Nanobody substitutions against a molybdopterin converting factor subunit

The starting design is a nanobody (VHH) that sets all three CDR loops against an acidic surface on the small subunit of molybdopterin converting factor from Halobacteria. All structures and outcomes here are computed predictions, not laboratory measurements.

Target sequence: MQLECVFFGPFREAVGRKTVPHETDAATIGELLLELEADYPSLAGELVAGDGAELAGDTVVTIDRRHVTQLDGLETRLTDDIVVRLVPSVYGG

Starting design: QLQLVESGGGLVQAGGSMRLSCAASRNINTYRMGWHRQAPGKQRELVAKIFFHAAEYADSVKGRFTISRDNTKNTVYLQMNSLKVEDTAVYYCAAYDFRRRETYWGQGTQVTVSS

Predicted complex (target, then binder):
């Protein structure tokens, strides 16, 4: 399966690129996010919460501009040629 | 570090049912859990896998087997119905850690289906 990952703010800085074409066998958004954490160690713990049940903090993930929380969350199924956008939680500080 | 212990195997007649359990030594929420099996003289094959509630099955077991998980007990189950002699194998629990790209295996439990 081929899809596109777009990284914003601190995630973009952590990955070193805004847009990354990504080939994967992941079936769901949760699997994809965990793969990205493995591929980019600087993202470790930033996408999926430590207990694994939800997105980390206020991180926003969209598939084709729809928030995954409006879909099936981490269990949202992936399809070919989609665009996944990853927007980090920005905690005031 | 993650340890998996299978149980529930044994002898069953064709057409019967059996439930396998896999107890994990820690939280399994972010793992893709699965059941594999290895029949004598054959390669180990995937039977079923589950991530959260999203389950997938090998074609040979669809409609007969159900994988499920109880995260409060850190346990994964395989309910096997309408068993056939060709289901005879050692069944292994597996956990895939996406973050470390590592697979952890249990010791296996024998399932024998007699005609």
């Amino acid at each position: 399966m081929q899809l596109e990952c777009v990284f914003f703010g601190p995630f973009r800085e952590a990955v070193g690129r805004k847009t990354v074409p990504h080939e994967t066998d992941a079936a769901t958004i949760g699997e994809l996010l965990l793969e990205l954490e493995a591929d980019y160690p600087s993202l470790a713990g930033e996408l999926v919460a430590g207990d694994g049940a939800e997105l980390a903090g206020d991180t926003v993930v969209t598939i084709d501009r729809r928030h995954v929380t409006q879909l099936d969350g981490l269990e949202t199924r992936l399809t070919d040629d989609i665009v996944v956008r990853l927007v980090p939680s920005v905690y005031g500080g | 570090q993650l340890q998996l212990v299978e149980s529930g195997g044994g002898l069953v007649q064709a057409g019967g049912s059996m439930r396998l359990s896999c107890a994990a030594s820690r939280n399994i929420n972010t793992y893709r859990m699965g059941w594999h099996r290895q029949a004598p003289g054959k390669q180990r094959e995937l039977v079923a896998k589950i991530f959260f509630h999203a389950a997938e099955y090998a074609d040979s077991v669809k409609g007969r087997f159900t994988i499920s998980r109880d995260n409060t007990k850190n346990t994964v189950y395989l309910q096997m119905n309408s068993l056939k002699v060709e289901d005879t194998a050692v069944y292994y629990c597996a956990a895939y850690d996406f973050r470390r790209r590592e697979t952890y295996w249990g010791q296996g439990t024998q399932v024998t289906v007699s005609s």

Numbering runs sequentially along each chain, not by an antibody scheme. Binder F51 in CDR2 and F98 in CDR3 rest on E31 and L34 of a target helix, while binder R99 and R101 form salt bridges with target E37 and D39. CDR2 also meets target L74, E75 and R77, and binder N29 in CDR1 reaches a target loop at D51.

The first mutant, R99→Y, is a poorer predicted binder than the start. Besides pairing with target E37, the arginine lies against target L34 and hydrogen bonds to the backbone of target V48. Tyrosine cannot make the salt bridge, but the mutant has no reliable pose, so the cause is uncertain.

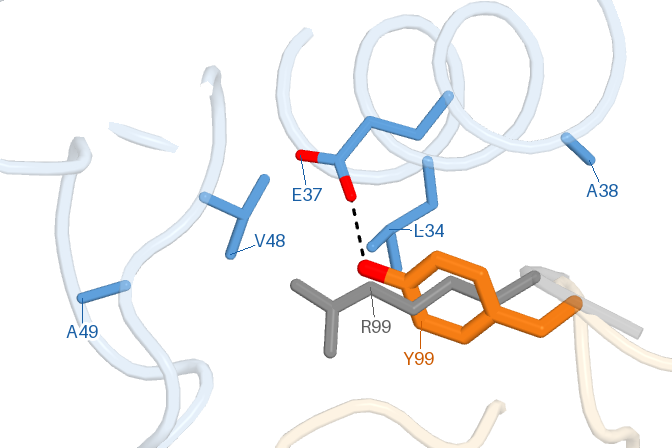
R99→Y is shown near target L34, E37 and V48, with the old side chain gray, the new one orange and target residues blue. The close-ups each come from a single predicted structure, whose polar contacts are dashed; a bond that most other predictions lack is treated as absent in the text.

With N29→I in CDR1, predicted affinity is lower than for the start. The asparagine hydrogen bonds to the backbone of target D51, which an isoleucine side chain cannot do. That loss is a plausible cause, although the mutant cannot be placed with confidence.

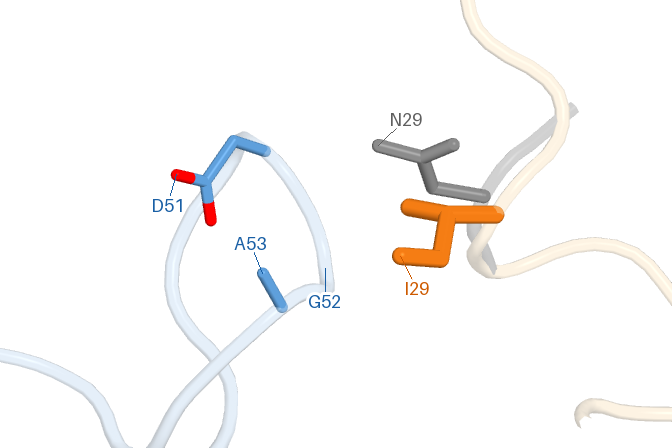
N29→I appears beside target D51, G52 and A53.

F52→L/Y96→R is expected to enhance affinity greatly, and it becomes the best design so far. In CDR2, leucine keeps the phenylalanine's contacts with target A53, L74 and E75 but leaves G52. In CDR3, arginine forms a salt bridge with target D25, where tyrosine has no steady partner. Binder R32 also gains a hydrogen bond to the target D25 backbone and contact with target E31. Added positive charge suits this acidic surface, but neither substitution can be credited alone.

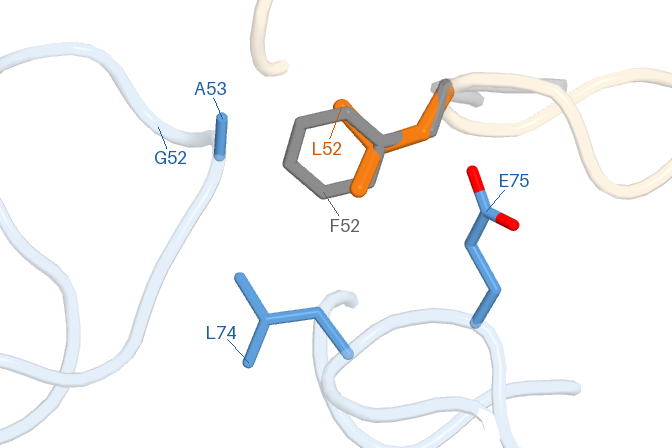
F52→L is shown with target A53, L74 and E75.

On that background, F51→Y leaves predicted affinity about the same and is not kept. The ring stays on target G30 and E31, trading target L34 for T28 and L74, while binder L52 loses target A53. The gains and losses appear to balance.

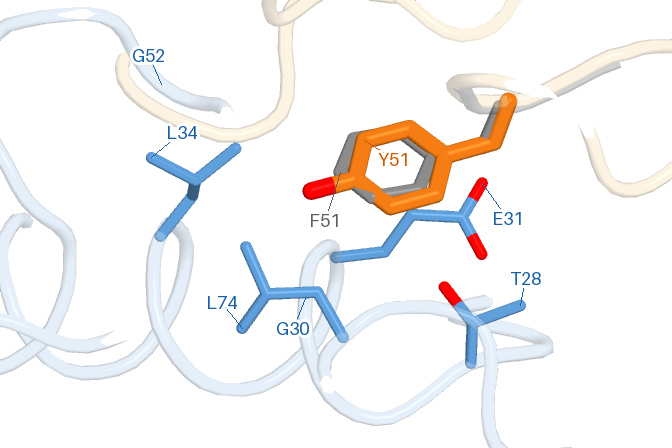
F51→Y appears among target T28, G30, E31, L34 and L74.

E56→R/F98→H is a far poorer predicted binder. The first substitution replaces a salt bridge to target R77 with a like charge. The second puts a smaller, more polar ring where phenylalanine covers target D25, A26, E31, L34 and E35. Either could do harm, and no dependable pose separates them.

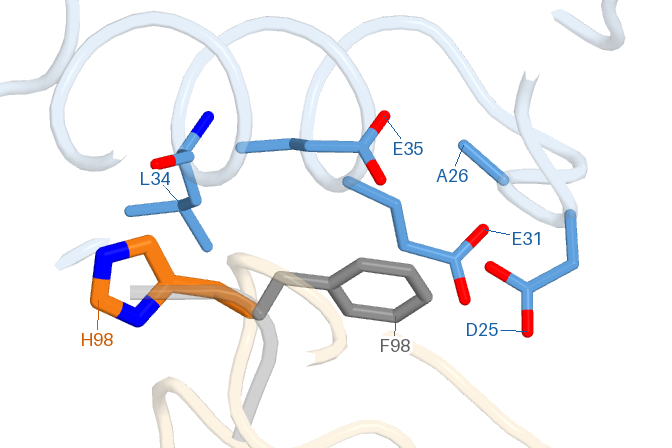
F98→H is overlaid on the earlier pose near target E31, L34 and E35.

For L52→P/R101→P, predicted affinity is much lower and the placement is uncertain. The mutant lacks the leucine lying on target A53, L74 and E75 and the arginine paired with target D39. Proline also restricts the backbone and may distort either loop.

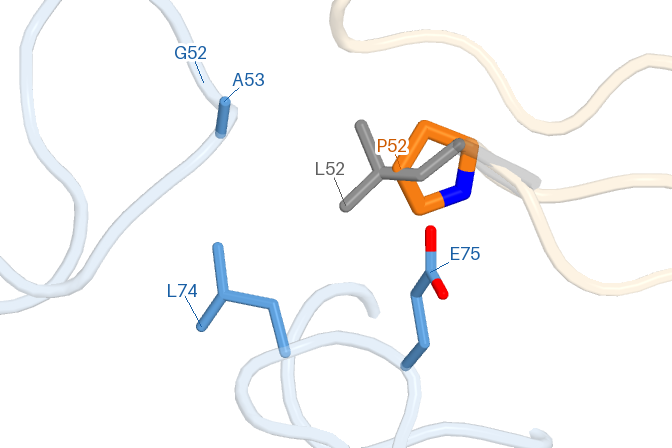
L52→P is overlaid on the earlier pose beside target A53, L74 and E75.

F51→Y/F98→Y/R99→S is expected to reduce affinity greatly, and the mutant has no convincing pose. Both rings on the target helix gain a hydroxyl, while serine is too short to replace the arginine's packing on target L34 and has no charge to pair with target E37. F51→Y alone makes little difference, so suspicion falls on the two CDR3 substitutions.

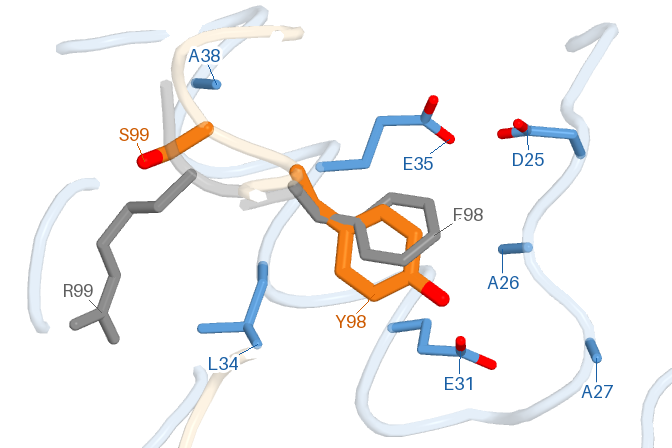
F98→Y/R99→S is overlaid on the earlier pose near target E31, L34, E35 and A38.

E56→D gives a better predicted binder and is carried forward. Aspartate keeps the salt bridge with target R77 without the glutamate's packing against it. Binder R32 and L52 also lose packing on target E31 and A53, respectively, so the contacts do not explain the gain. The shorter acid may give up less flexibility on pairing.

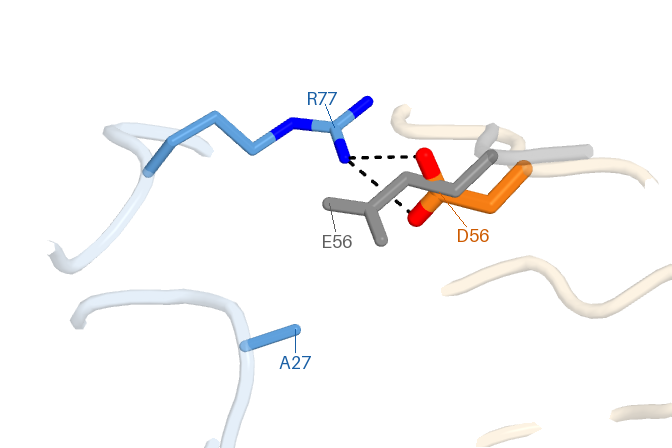
E56→D is shown with target A27 and R77.

Against this new best design, L52→A is expected to reduce affinity. Alanine still touches target E75 but no longer reaches target L74, and neighboring binder H53 exchanges a hydrogen bond to E75 for packing. A methyl group seems too small for this hydrophobic patch.

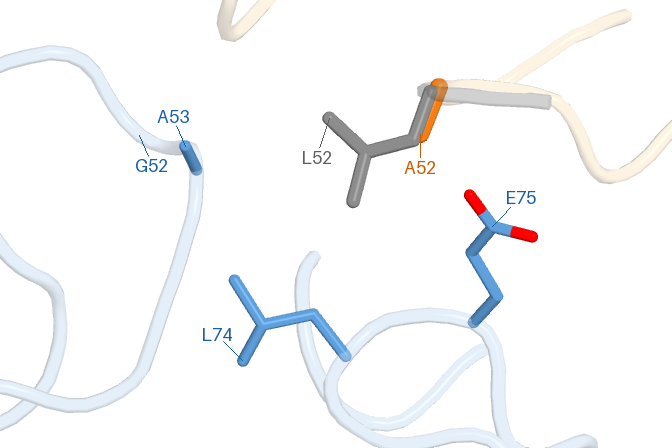
L52→A appears next to target L74 and E75.

T30→L/F51→Y/F98→Y has higher predicted affinity and becomes the best design so far. In CDR1, leucine keeps the threonine's contact with target G52 but not L34. Binder Y51 shifts from target L34 to L74, while binder Y98 stays on the helix and adds a hydrogen bond to target E31, a good partner for a hydroxyl. The backbone of binder A54 gains a hydrogen bond to target E75, although binder R32 and R96 lose their polar links to target D25 and E31. Since F51→Y alone is neutral in an earlier background, the benefit may come from the other substitutions or the combination. The result also points to R99→S as the likely liability in the earlier mutant with both tyrosines.

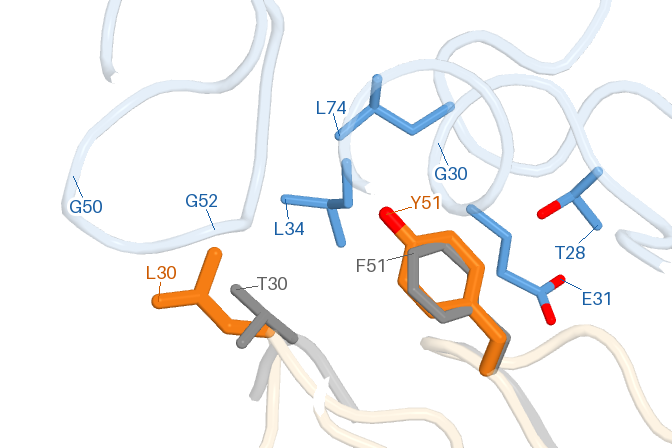
T30→L/F51→Y is shown among target T28, E31, L34, G52 and L74.

With L30→Q/L52→Y, predicted affinity is far lower. Glutamine leaves target G52 and only grazes target L34. Tyrosine hydrogen bonds to the backbone of target G52 and A53 but gives up L74, and binder N29 and A54 lose their hydrogen bonds to target D51 and E75. The new bonds apparently do not repay these losses.

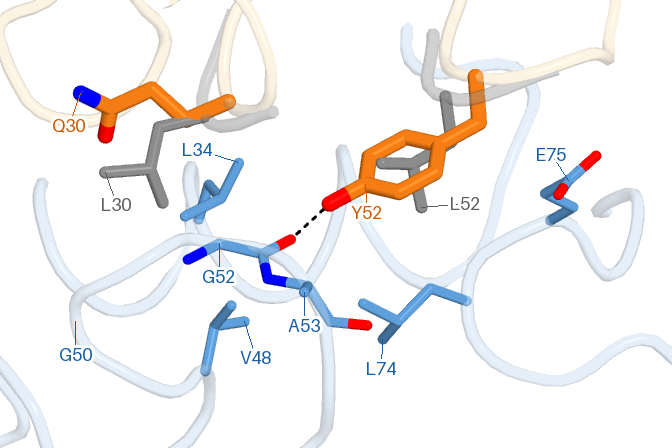
L30→Q/L52→Y is shown with target L34, G52, A53, L74 and E75.

R99→Y, now made in the best design so far, yields a much poorer predicted binder. The ring merely brushes target L34, E37 and A38, losing the arginine's packing, its salt bridge to target E37 and its hydrogen bond to target V48. A rigid aromatic group seems to fit poorly where the flexible chain lies.

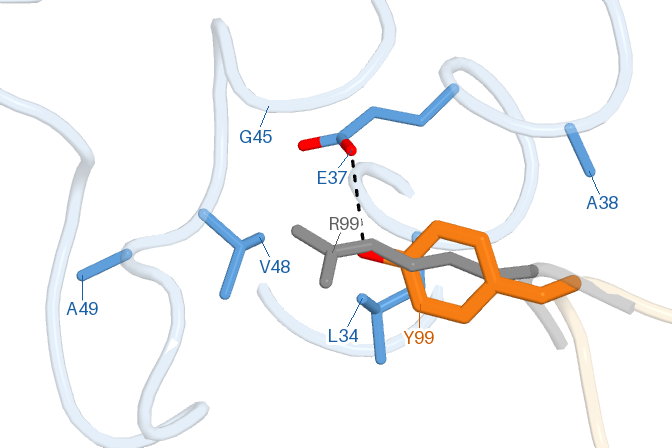
R99→Y appears beside target L34, E37, A38 and V48.

L30→S/H53→R is expected to reduce affinity. Serine scarcely reaches target G52, on which leucine rests. In CDR2, arginine retains the histidine's backbone hydrogen bond to target E75 but loses its packing, and binder A54 loses its bond to the same residue. Despite the nearby acid, the new charge forms no salt bridge.

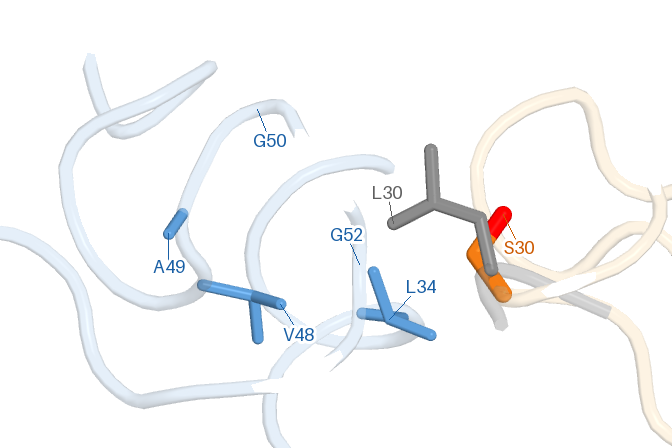
L30→S is shown near target L34 and G52.

For D56→E/R101→Y, predicted affinity is much lower, and no trustworthy pose emerges. Glutamate restores the less favored partner for target R77. Tyrosine replaces an arginine that pairs with target D39, rests on target A38 and hydrogen bonds to its backbone. Both substitutions probably contribute, in unknown shares.

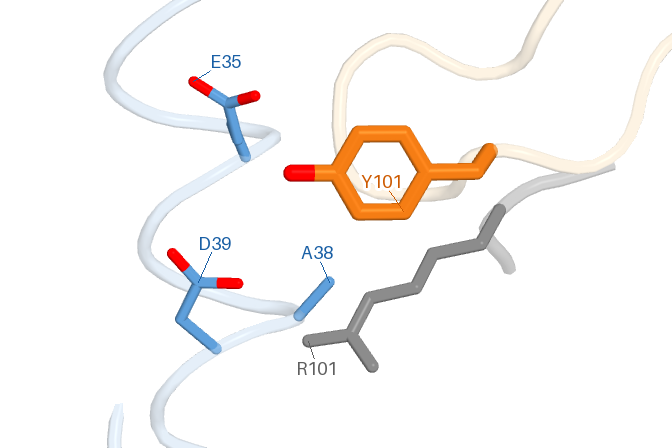
R101→Y is overlaid on the earlier pose near target E35, A38 and D39.

L30→H/A54→P is a far poorer predicted binder, with an unresolved placement. Histidine brings a polar ring to the leucine's contact with target G52. Proline lacks an amide hydrogen and could disturb the stretch of CDR2 where the alanine backbone bonds to target E75.

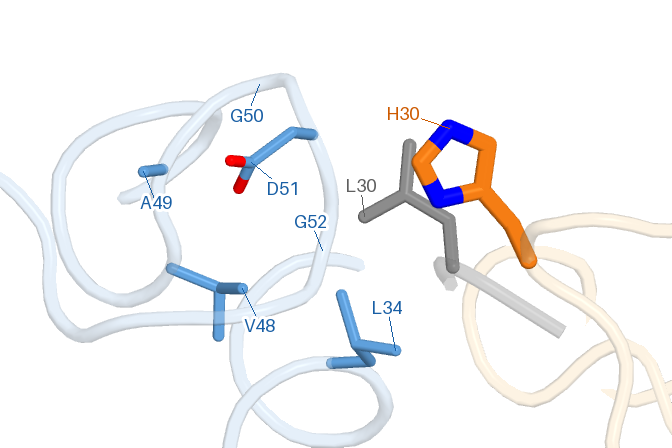
L30→H appears with target L34, D51 and G52.

R32→K in CDR1 is expected to reduce affinity sharply, and the mutant has no reliable pose. The arginine makes only glancing contact with target E31 in the best design so far, so its contacts do not explain the result. Lysine keeps the charge, which suggests that arginine's shape or hydrogen bonding matters.

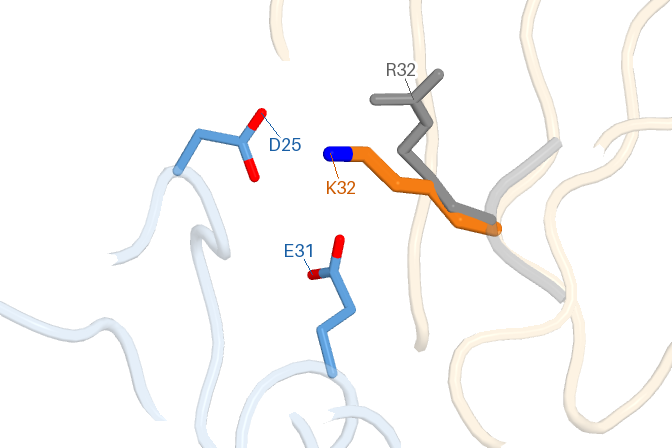
R32→K is overlaid on the earlier pose beside target D25 and E31.

With R99→L, predicted affinity is essentially unchanged, and arginine stays. Leucine loses the salt bridge to target E37 and the hydrogen bond to target V48 but still lies against target L34. Set beside the R99→Y mutants, this suggests that aliphatic packing matters more here than charge.

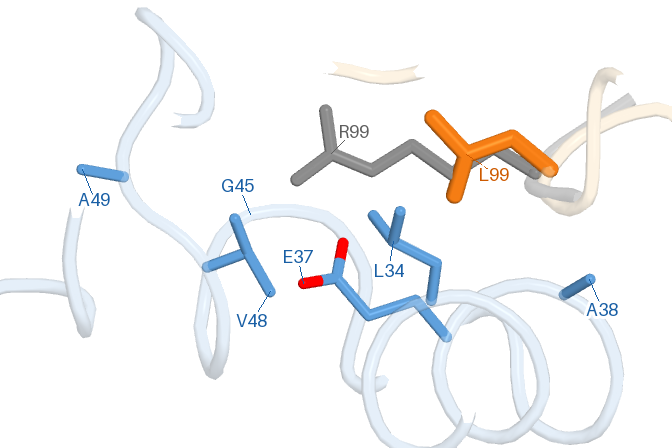
R99→L is shown with target L34, E37 and V48.

R32→K/H53→Y/R99→G has far lower predicted affinity and cannot be positioned reliably. Tyrosine enlarges the ring beside target E75, and glycine removes the side chain covering target L34 and E37. Because R32→K alone is so damaging, little can be concluded about the other two.

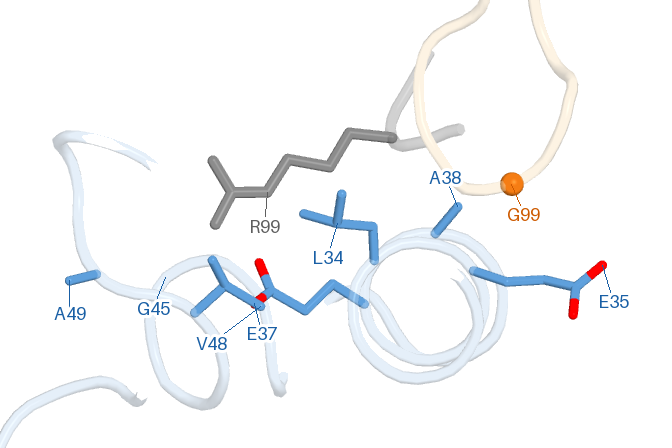
R99→G is overlaid on the earlier pose near target L34, E37 and V48.

L30→D/Y51→F/Y98→F is a poorer predicted binder. Aspartate loses target G52 and brings negative charge toward an acidic surface. Binder F51 returns to target L34 at the expense of T28 and L74, and binder F98 lacks the hydroxyl for target E31. Binder R32 regains its links to target D25 and E31, but binder N29 and A54 lose their hydrogen bonds, and the losses appear to dominate.

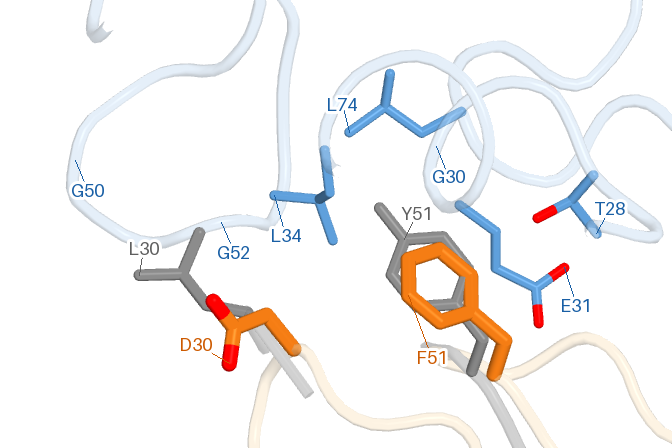
L30→D/Y51→F appears among target T28, E31, L34, G52 and L74.

The best design overall carries T30→L/F51→Y/F52→L/E56→D/Y96→R/F98→Y. It is a far better predicted binder than the start, and its interface is modelled with confidence.

Final design: QLQLVESGGGLVQAGGSMRLSCAASRNINLYRMGWHRQAPGKQRELVAKIYLHAADYADSVKGRFTISRDNTKNTVYLQMNSLKVEDTAVYYCAARDYRRRETYWGQGTQVTVSS

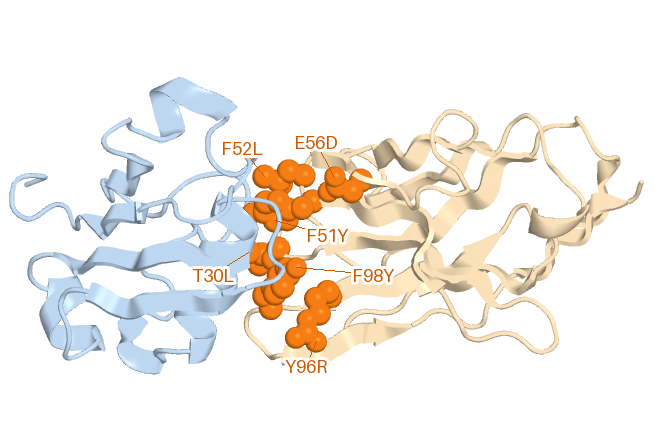
The whole final complex is shown with the target pale blue, the binder pale orange and side chains that differ from the start as orange spheres.

Along the target helix, the predictions favor aromatic rings at binder positions 51 and 98, with tyrosines in the best combination and Y98 hydrogen bonding to target E31. Binder position 99 suits a side chain that lies on target L34, either arginine or leucine. Binder R101 is worth keeping opposite target D39, although it is only changed alongside other residues. Arginine is also favored at binder position 32 despite its faint contact, while binder R96 belongs to a favorable pair of substitutions but has no steady contact in the final model.

Against the target loops, the predictions favor binder N29 for the D51 backbone, a mid-sized aliphatic residue such as binder L52 for L74, and the short acid of binder D56 for R77. Binder L30 on target G52 is supported only by combined substitutions. The backbone of binder residues 53 to 55 should remain free to hydrogen bond with target E75 and R77. In the binder, the predictions argue against isoleucine at 29, lysine at 32, alanine at 52 and tyrosine at 99. Less directly, they disfavor proline in the contact loops, polar replacements for L30, an aromatic ring at 52, a positive charge at 56 and serine at 99.